Mutations in a minibinder against an Actinoplanes DMP19-domain protein

The target is the DNA mimic protein DMP19 C-terminal domain-containing protein from Actinoplanes.

Target sequence: MNVIDAVWKRACGHQGGGVGDRHLSALLLVHGAMLNGGAGTAVVGFDPAELRAAVEACEYFGLNGLASLFREIPAAAASADDEERLNAAFQDMDPDGLMVPAAFEDRYAATPEDFDPVAKRRFGRGER

Starting binder sequence: MKEKITKEELREIIKEVIEEIIAKFSNERLLSQALNNAAILLYRALKDRIDMDEEEFQRLFDEVLREN

Co-folded model of the target and the binder:
């Protein structure tokens, strides 16, 4: 497992204390719900603080369009039309789900110090 | 929401969720994200109907995942 994959997997499990790790975890929580079940899943699955953290994380990763979409997730609680609209917008914006992995790679390459180090044994483990 | 779920019923629910996600995602990062996300959300949805804490639930989820 390379370093990028290790950081990603760690963030999926909400591990890692660096500012980059915490933003990635916050983003993956809400983005994952959008991928799995859409805005209706996201609006009932997370509290407002978790949704706000995901918006801030989108901004950290330079995903301002996704941030704007995530700000609207609460509208899905009151309106099936808003839920459908948000799901269509999400599908149009990120049809293969790869916008977030790509933004993560770019940010990691730019500011790797924002993320906790990866243990040597997991990185380059082939010499064990 | 007041009806308790047996551990056997819970294992079947987890298995069905895992199977759906594995069928849907081929990218390893997205698969890992989707599986971990599902574990968190499924626990939140079921916690009042099961007799285990989140750590126990995560271990069970991982156990069922390894079986598939």
């Amino acid at each position: 497992m390379n370093v990028i994959d290790a950081v990603w997997k760690r963030a999926c499990g909400h591990q890692g204390g660096g500012v980059g790790d915490r933003h990635l975890s916050a983003l993956l929580l809400v983005h994952g719900a959008m991928l799995n079940g859409g805005a209706g899943t996201a609006v009932v699955g997370f509290d407002p603080a978790e949704l706000r953290a995901a918006v801030e994380a989108c901004e950290y990763f330079g995903l301002n369009g996704l941030a704007s979409l995530f700000r609207e997730i609460p509208a899905a609680a009151a309106s099936a039309d808003d839920e459908e609209r948000l799901n269509a917008a999400f599908q149009d914006m990120d049809p293969d789900g790869l916008m977030v992995p790509a933004a993560f790679e770019d940010r990691y390459a730019a500011t790797p110090e924002d993320f906790d180090p990866v243990a040597k044994r997991r990185f380059g483990r082939g010499e064990r | 929401m007041k009806e308790k779920i047996t551990k056997e019923e819970l294992r079947e629910i987890i298995k069905e969720v895992i199977e759906e996600i594995i069928a849907k995602f081929s990218n390893e990062r997205l698969l890992s994200q989707a599986l971990n996300n599902a574990a968190i959300l499924l626990y939140r949805a079921l916690k009042d109907r099961i007799d285990m804490d989140e750590e126990e639930f995560q271990r069970l989820f991982d156990e069922v995942l390894r079986e598939n």

All structures and binding effects described here are computed predictions, not measurements.

Trial 1. Next to the starting design, the K24->R, F25->Y, N37->H, L41->Y variant is predicted to bind far worse. In the starting binder, K24 and F25 contact target L35, N37 lies against target G32, and L41 rests on target G45 and F46. Every replacement is larger, so crowding is plausible, but the variant cannot be placed reliably on the target. The starting design remains the current lead.

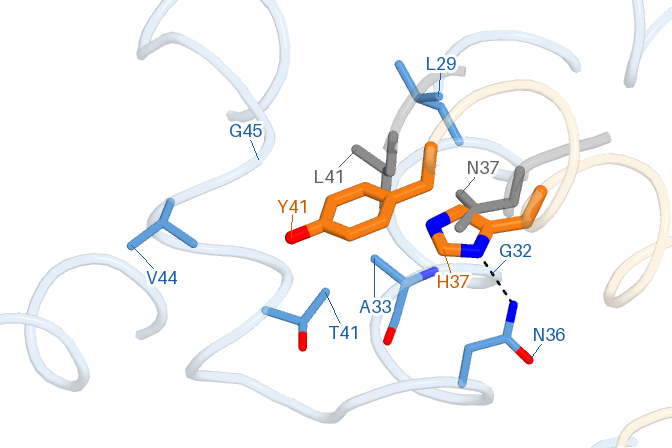
N37->H and L41->Y near target L29, G32 and G45, with old side chains gray, new ones orange and target residues blue. Each close-up shows one of several predicted models, with close polar atoms joined by dashes; some don't hold up in repeat predictions, and the text doesn't count them.

Trial 2. Against the current lead, S32->Q, Q33->F, N37->L and R44->D are predicted to leave a far poorer binder. No dependable binding arrangement emerges. In the lead, binder R44 forms a salt bridge with target E50 and a hydrogen bond to the target G45 backbone. Aspartate could repel E50, although its effect is not isolated.

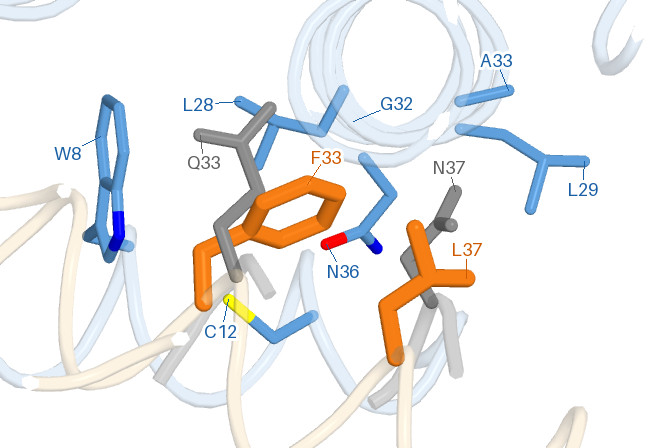
Q33->F and N37->L beside target W8, L28, L29 and G32.

Trial 3. The modelled interaction between the target and the A34->S, N37->A variant benefits greatly. Both positions lie in the binder's second helix. A34 only grazes target N36, whereas S34 hydrogen bonds to it through both backbone and side chain. Binder A37 gives up the asparagine's hydrogen bond to the target L29 backbone but stays against target G32. Glycine lets a helix approach closely, which may suit alanine, but either mutation could supply the gain. This variant becomes the current lead.

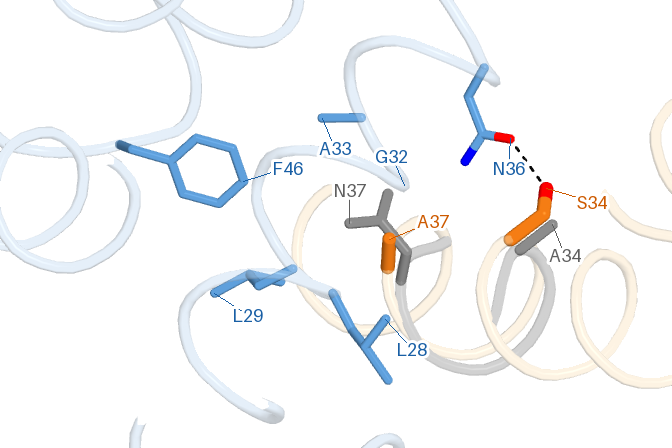
N37->A and A34->S with target L29, G32 and N36.

Trial 4. Predicted binding to the target, given Q33->M and N36->E, drops. Binder Q33 hydrogen bonds to target H31 and the L28 backbone, while methionine fills the same site with packing alone. Binder E36 keeps the contact with target C12 but brings negative charge to an acidic protein. Either change may contribute.

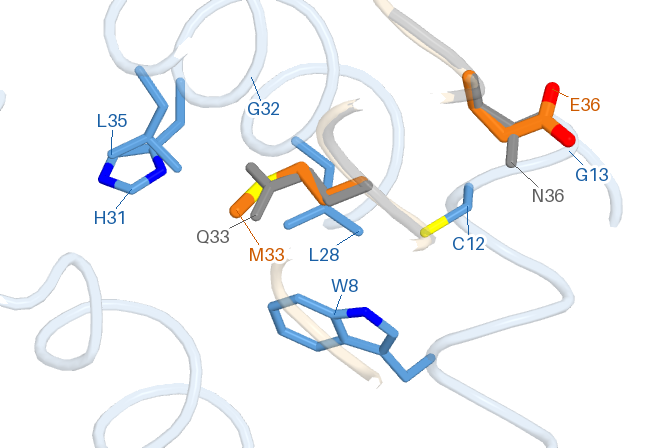
Q33->M and N36->E among target W8, C12, L28 and H31.

Trial 5. Binding after R29->P, L30->E, Q33->H and L41->I is computed to be far worse than that of the current lead. The variant's position on the target is uncertain. In the lead, binder R29 forms salt bridges with target D5 and E105, and meets target W8 through packing and a backbone hydrogen bond. Proline cannot supply that charge, and E30 would put an acid where leucine covers target G97 and L98.

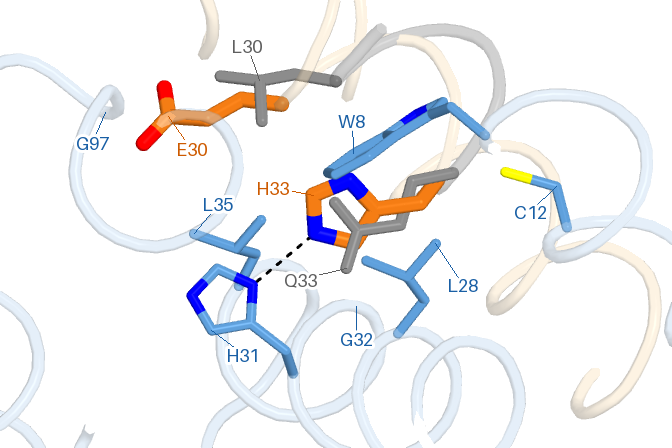
Q33->H and L30->E near target L28, H31 and G97.

Trial 6. For the F25->L, R29->A, L30->I, Q33->N variant, the predicted verdict is a greatly impaired binder. Binder L25 and I30 still make nonpolar contacts, N33 preserves the glutamine's hydrogen bonds, and I21 newly reaches target N36. However, binder A29 loses the salt bridges to target D5 and E105, and N33 no longer touches target W8 or G32. The missing charge pairing is a likely contributor.

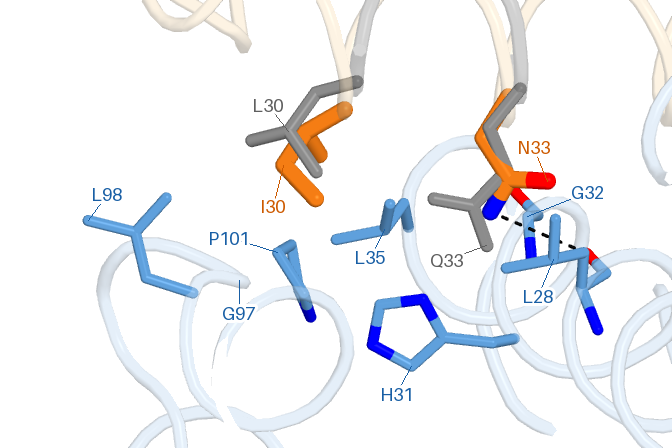
Q33->N and L30->I with target L28, H31, G97 and P101.

Trial 7. Next to the current lead, the K24->S, L30->F, S34->L, A37->Q variant is expected to bind far worse. Binder S24 loses the lysine's hydrogen bonds to the backbone of target L35 and N36, and L34 loses the serine's bonds to target N36. The larger side chains at binder positions 30, 34 and 37 all find new packing, which apparently cannot compensate.

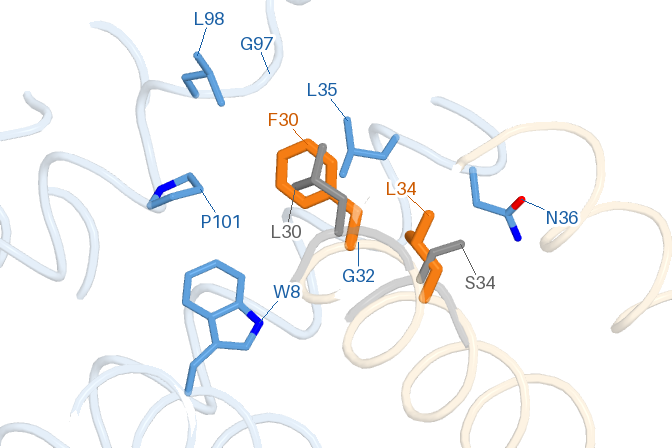
L30->F and S34->L beside target G32, L35, N36 and P101.

Trial 8. Against the current lead, I22->E, Q33->A, S34->A and A37->N are predicted to give a much poorer binder. Position 22 has no lasting target contact in either form, and binder A33 only brushes target W8 and C12. The other mutations undo trial 3, which may explain much of the loss, even though binder N37 hydrogen bonds to target L29 and N36.

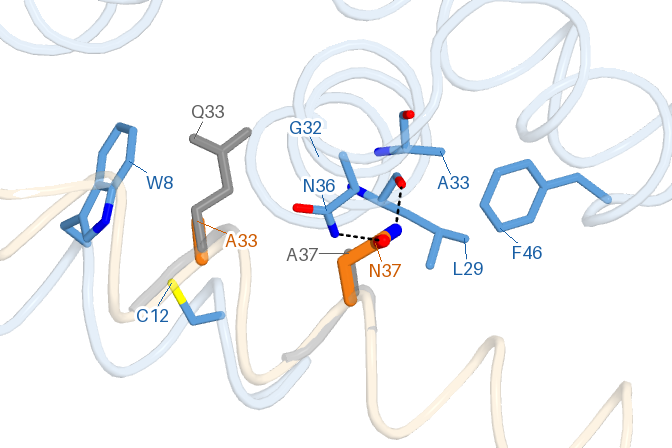
A37->N and Q33->A with target W8, L29, G32 and N36.

Trial 9. The computed interaction between the target and the L30->H, L41->V variant suffers. Binder H30 gains a hydrogen bond to the target G97 backbone but loses contact with target L98. Binder V41 still meets target G45 and F46, with a smaller side chain. Reduced hydrophobic burial at either site could account for the decline.

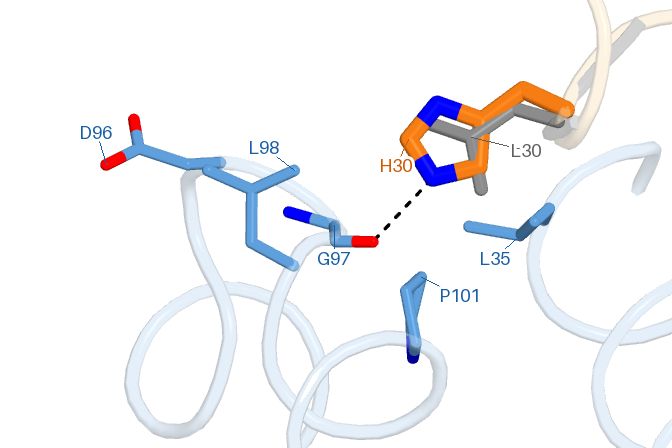
L30->H near target D96, G97 and L98.

Trial 10. Modelled binding, given R29->V and N36->R, drops sharply. Binder V29 touches target W8 and P101 but cannot pair with D5 or E105. The new arginine at binder position 36 simply lies against target C12, while binder Q33 loses its hydrogen bond to target L28 and shifts its packing from G32 to L35. Net charge is unchanged, suggesting that the location of the arginine matters.

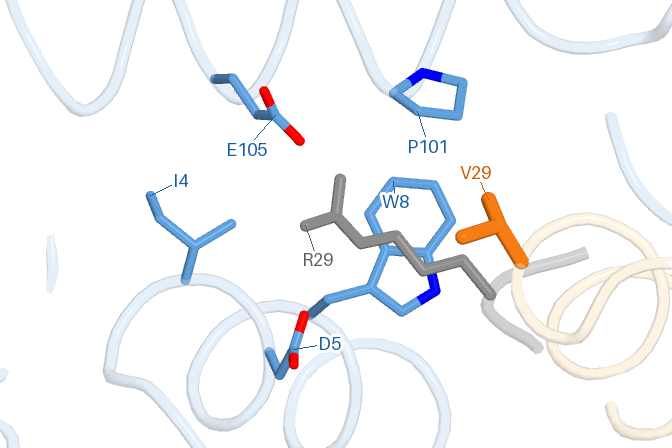
R29->V with target D5, W8, P101 and E105.

Trial 11. Binding after K24->H and L30->R is predicted to be far worse than that of the current lead. No trustworthy complex is obtained, so the new contacts are unknown. Histidine may be too short to reach the target backbone at L35 and N36, and arginine may fit poorly where leucine meets target G97 and L98.

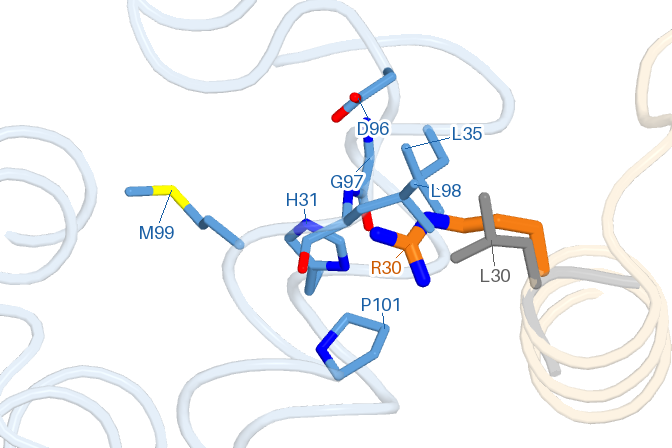
L30->R, overlaid on the earlier design's pose, near target L35, G97 and L98.

Trial 12. For the Q33->S, R59->E variant, the predicted verdict is a roughly equivalent binder. Binder S33 retains only packing against target L28, while binder I21 and L30 gain contacts with target N36 and L35, respectively. Position 59, in the third helix, makes no stable contact. The glutamine's hydrogen bonds thus appear dispensable, perhaps because the added packing offsets them. Neither mutation is kept.

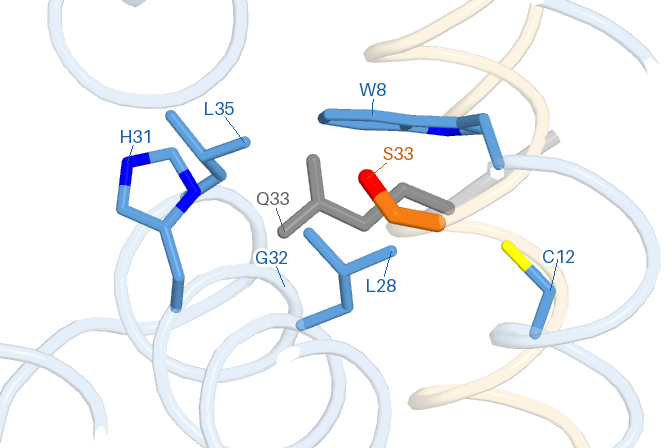
Q33->S among target W8, L28, H31 and G32.

Trial 13. Next to the current lead, the S32->M, N36->L, A37->Y, R44->F variant is predicted to bind far worse. It finds no convincing placement on the target. Tyrosine is probably too large for the space that binder A37 occupies against target G32, and phenylalanine cannot reproduce the salt bridge from binder R44 to target E50.

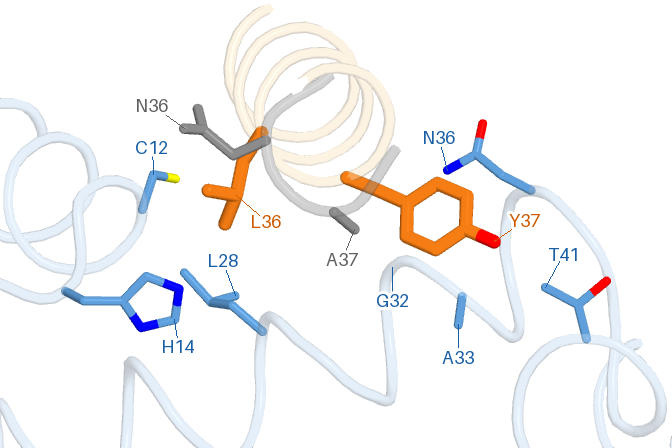
A37->Y and N36->L beside target C12, H14, G32 and A33.

Trial 14. Against the current lead, F25->V, L30->Q, S32->Y and Q33->L are expected to leave a far poorer binder. In the binder's loop, V25 loses the phenylalanine's contact with target L35, and in the following helix Q30 loses target L98. Binder Y32 reaches target K9, and L33 packs broadly without hydrogen bonds. The hydrophobic losses at positions 25 and 30 may outweigh this new packing.

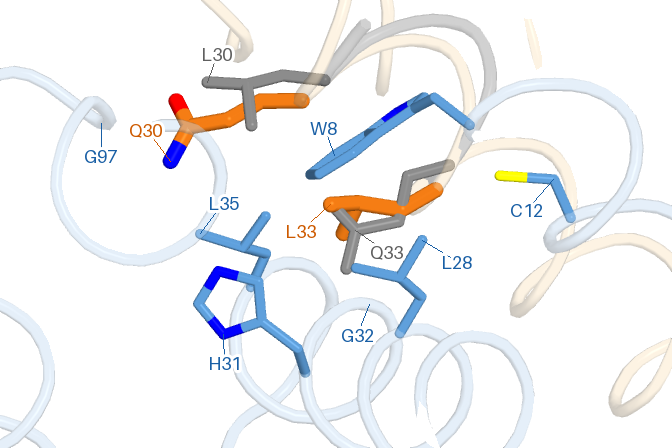
Q33->L and L30->Q with target W8, H31, L35 and G97.

Trial 15. The predicted interaction between the target and the K24->L, F25->W, S34->A, R44->E variant suffers severely. The modelled complex is too uncertain to interpret. The mutations remove side chains that hydrogen bond to target L35 and N36, enlarge the ring beside target L35, and reverse the charge facing target E50. Any of these could contribute.

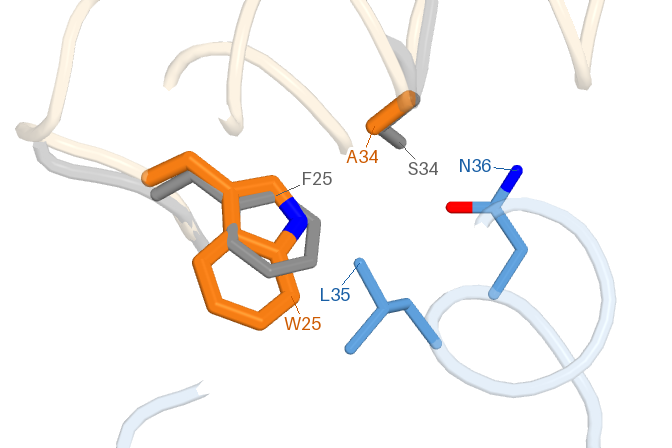
F25->W and S34->A near target L35 and N36.

Trial 16. Predicted binding, given K2->L, E28->P, N36->S and I40->V, rises. Binder S36 stays against target C12 and adds a hydrogen bond to its backbone, while V40 preserves the contact with target L29. Positions 2 and 28 make no persistent target contact before or after. The new bond is the most visible explanation, although proline near the start of the second helix could also steady the binder. All four mutations are carried into the new current lead.

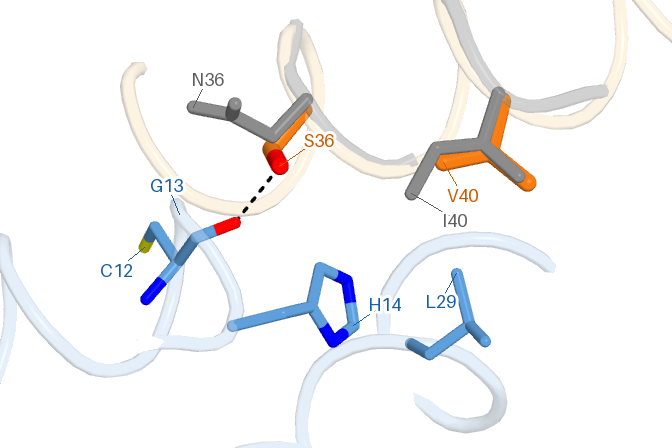
N36->S and I40->V with target C12, G13, H14 and L29.

Trial 17. Binding after Q33->A and A37->N is computed to be far worse than that of the current lead. Binder A33 keeps only its contact with target W8. Binder N37 hydrogen bonds to target N36 and the L29 backbone, as in trial 8, but here S34 is retained. This supports a preference for alanine at position 37, without separating it from the losses at position 33.

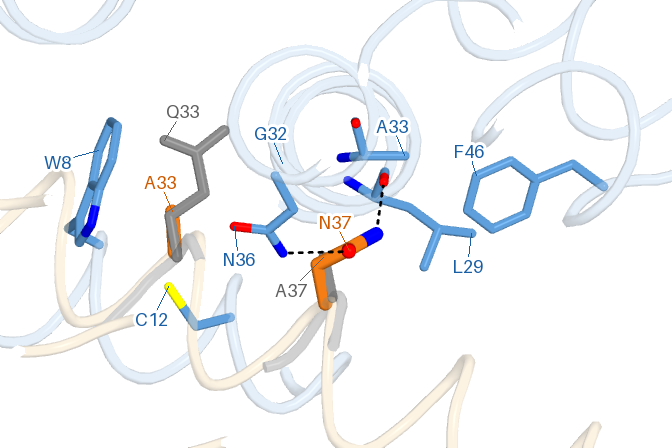
Q33->A and A37->N beside target W8, L29, G32 and N36.

Trial 18. For the Q33->S, A45->K variant, the predicted verdict is an approximately equivalent binder. Binder S33 touches target W8 and L28 without the glutamine's hydrogen bonds, and position 45 forms no steady contact. Binder S34 loses its side-chain bond to target N36, while binder I21 gains packing there. Serine again appears tolerated at position 33, and the current lead is retained.

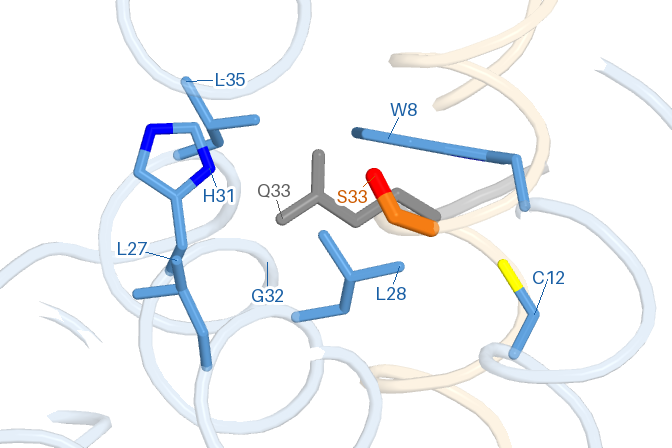
Q33->S with target W8, L28, H31 and L35.

The best design overall comes from trial 16 and carries K2->L, E28->P, A34->S, N36->S, N37->A and I40->V. Its interface is modelled with confidence, and it is predicted to bind far better than the starting design.

Final binder sequence: MLEKITKEELREIIKEVIEEIIAKFSNPRLLSQSLSAAAVLLYRALKDRIDMDEEEFQRLFDEVLREN

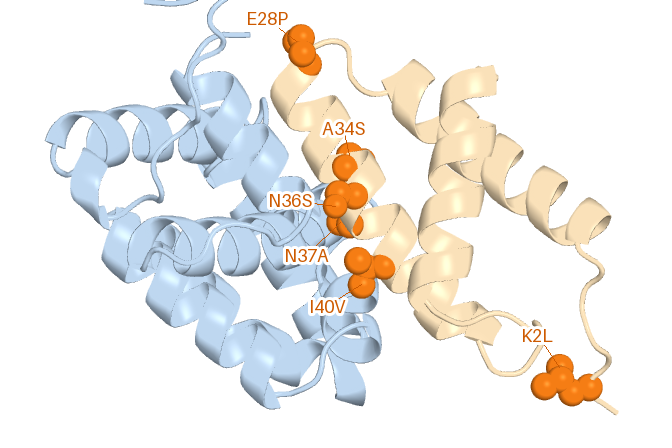
The whole final complex, with the target pale blue, the binder pale orange and side chains that differ from the start as orange spheres.

The predictions favor an interface carried by the binder's second helix, with an arginine toward each end: R29 for target D5, E105 and W8, and R44 for target E50 and G45. Between them, they favor small side chains, with S34 hydrogen bonding to target N36, S36 to the target C12 backbone, and A37 lying against target G32. Binder position 33 accepts glutamine or serine. Around this center, the preferred contacts are hydrophobic, with binder F25 on target L35, L30 on G97 and L98, valine or isoleucine at position 40 on L29, and L41 on G45 and F46. Binder K24 adds a hydrogen bond to the target L35 backbone.

Because every trial combines mutations, these individual preferences remain inferences. Taken together, the predictions argue against removing either arginine, enlarging binder positions 34 or 37, or replacing L30 with a polar or charged residue, even when the replacement offers extra contacts.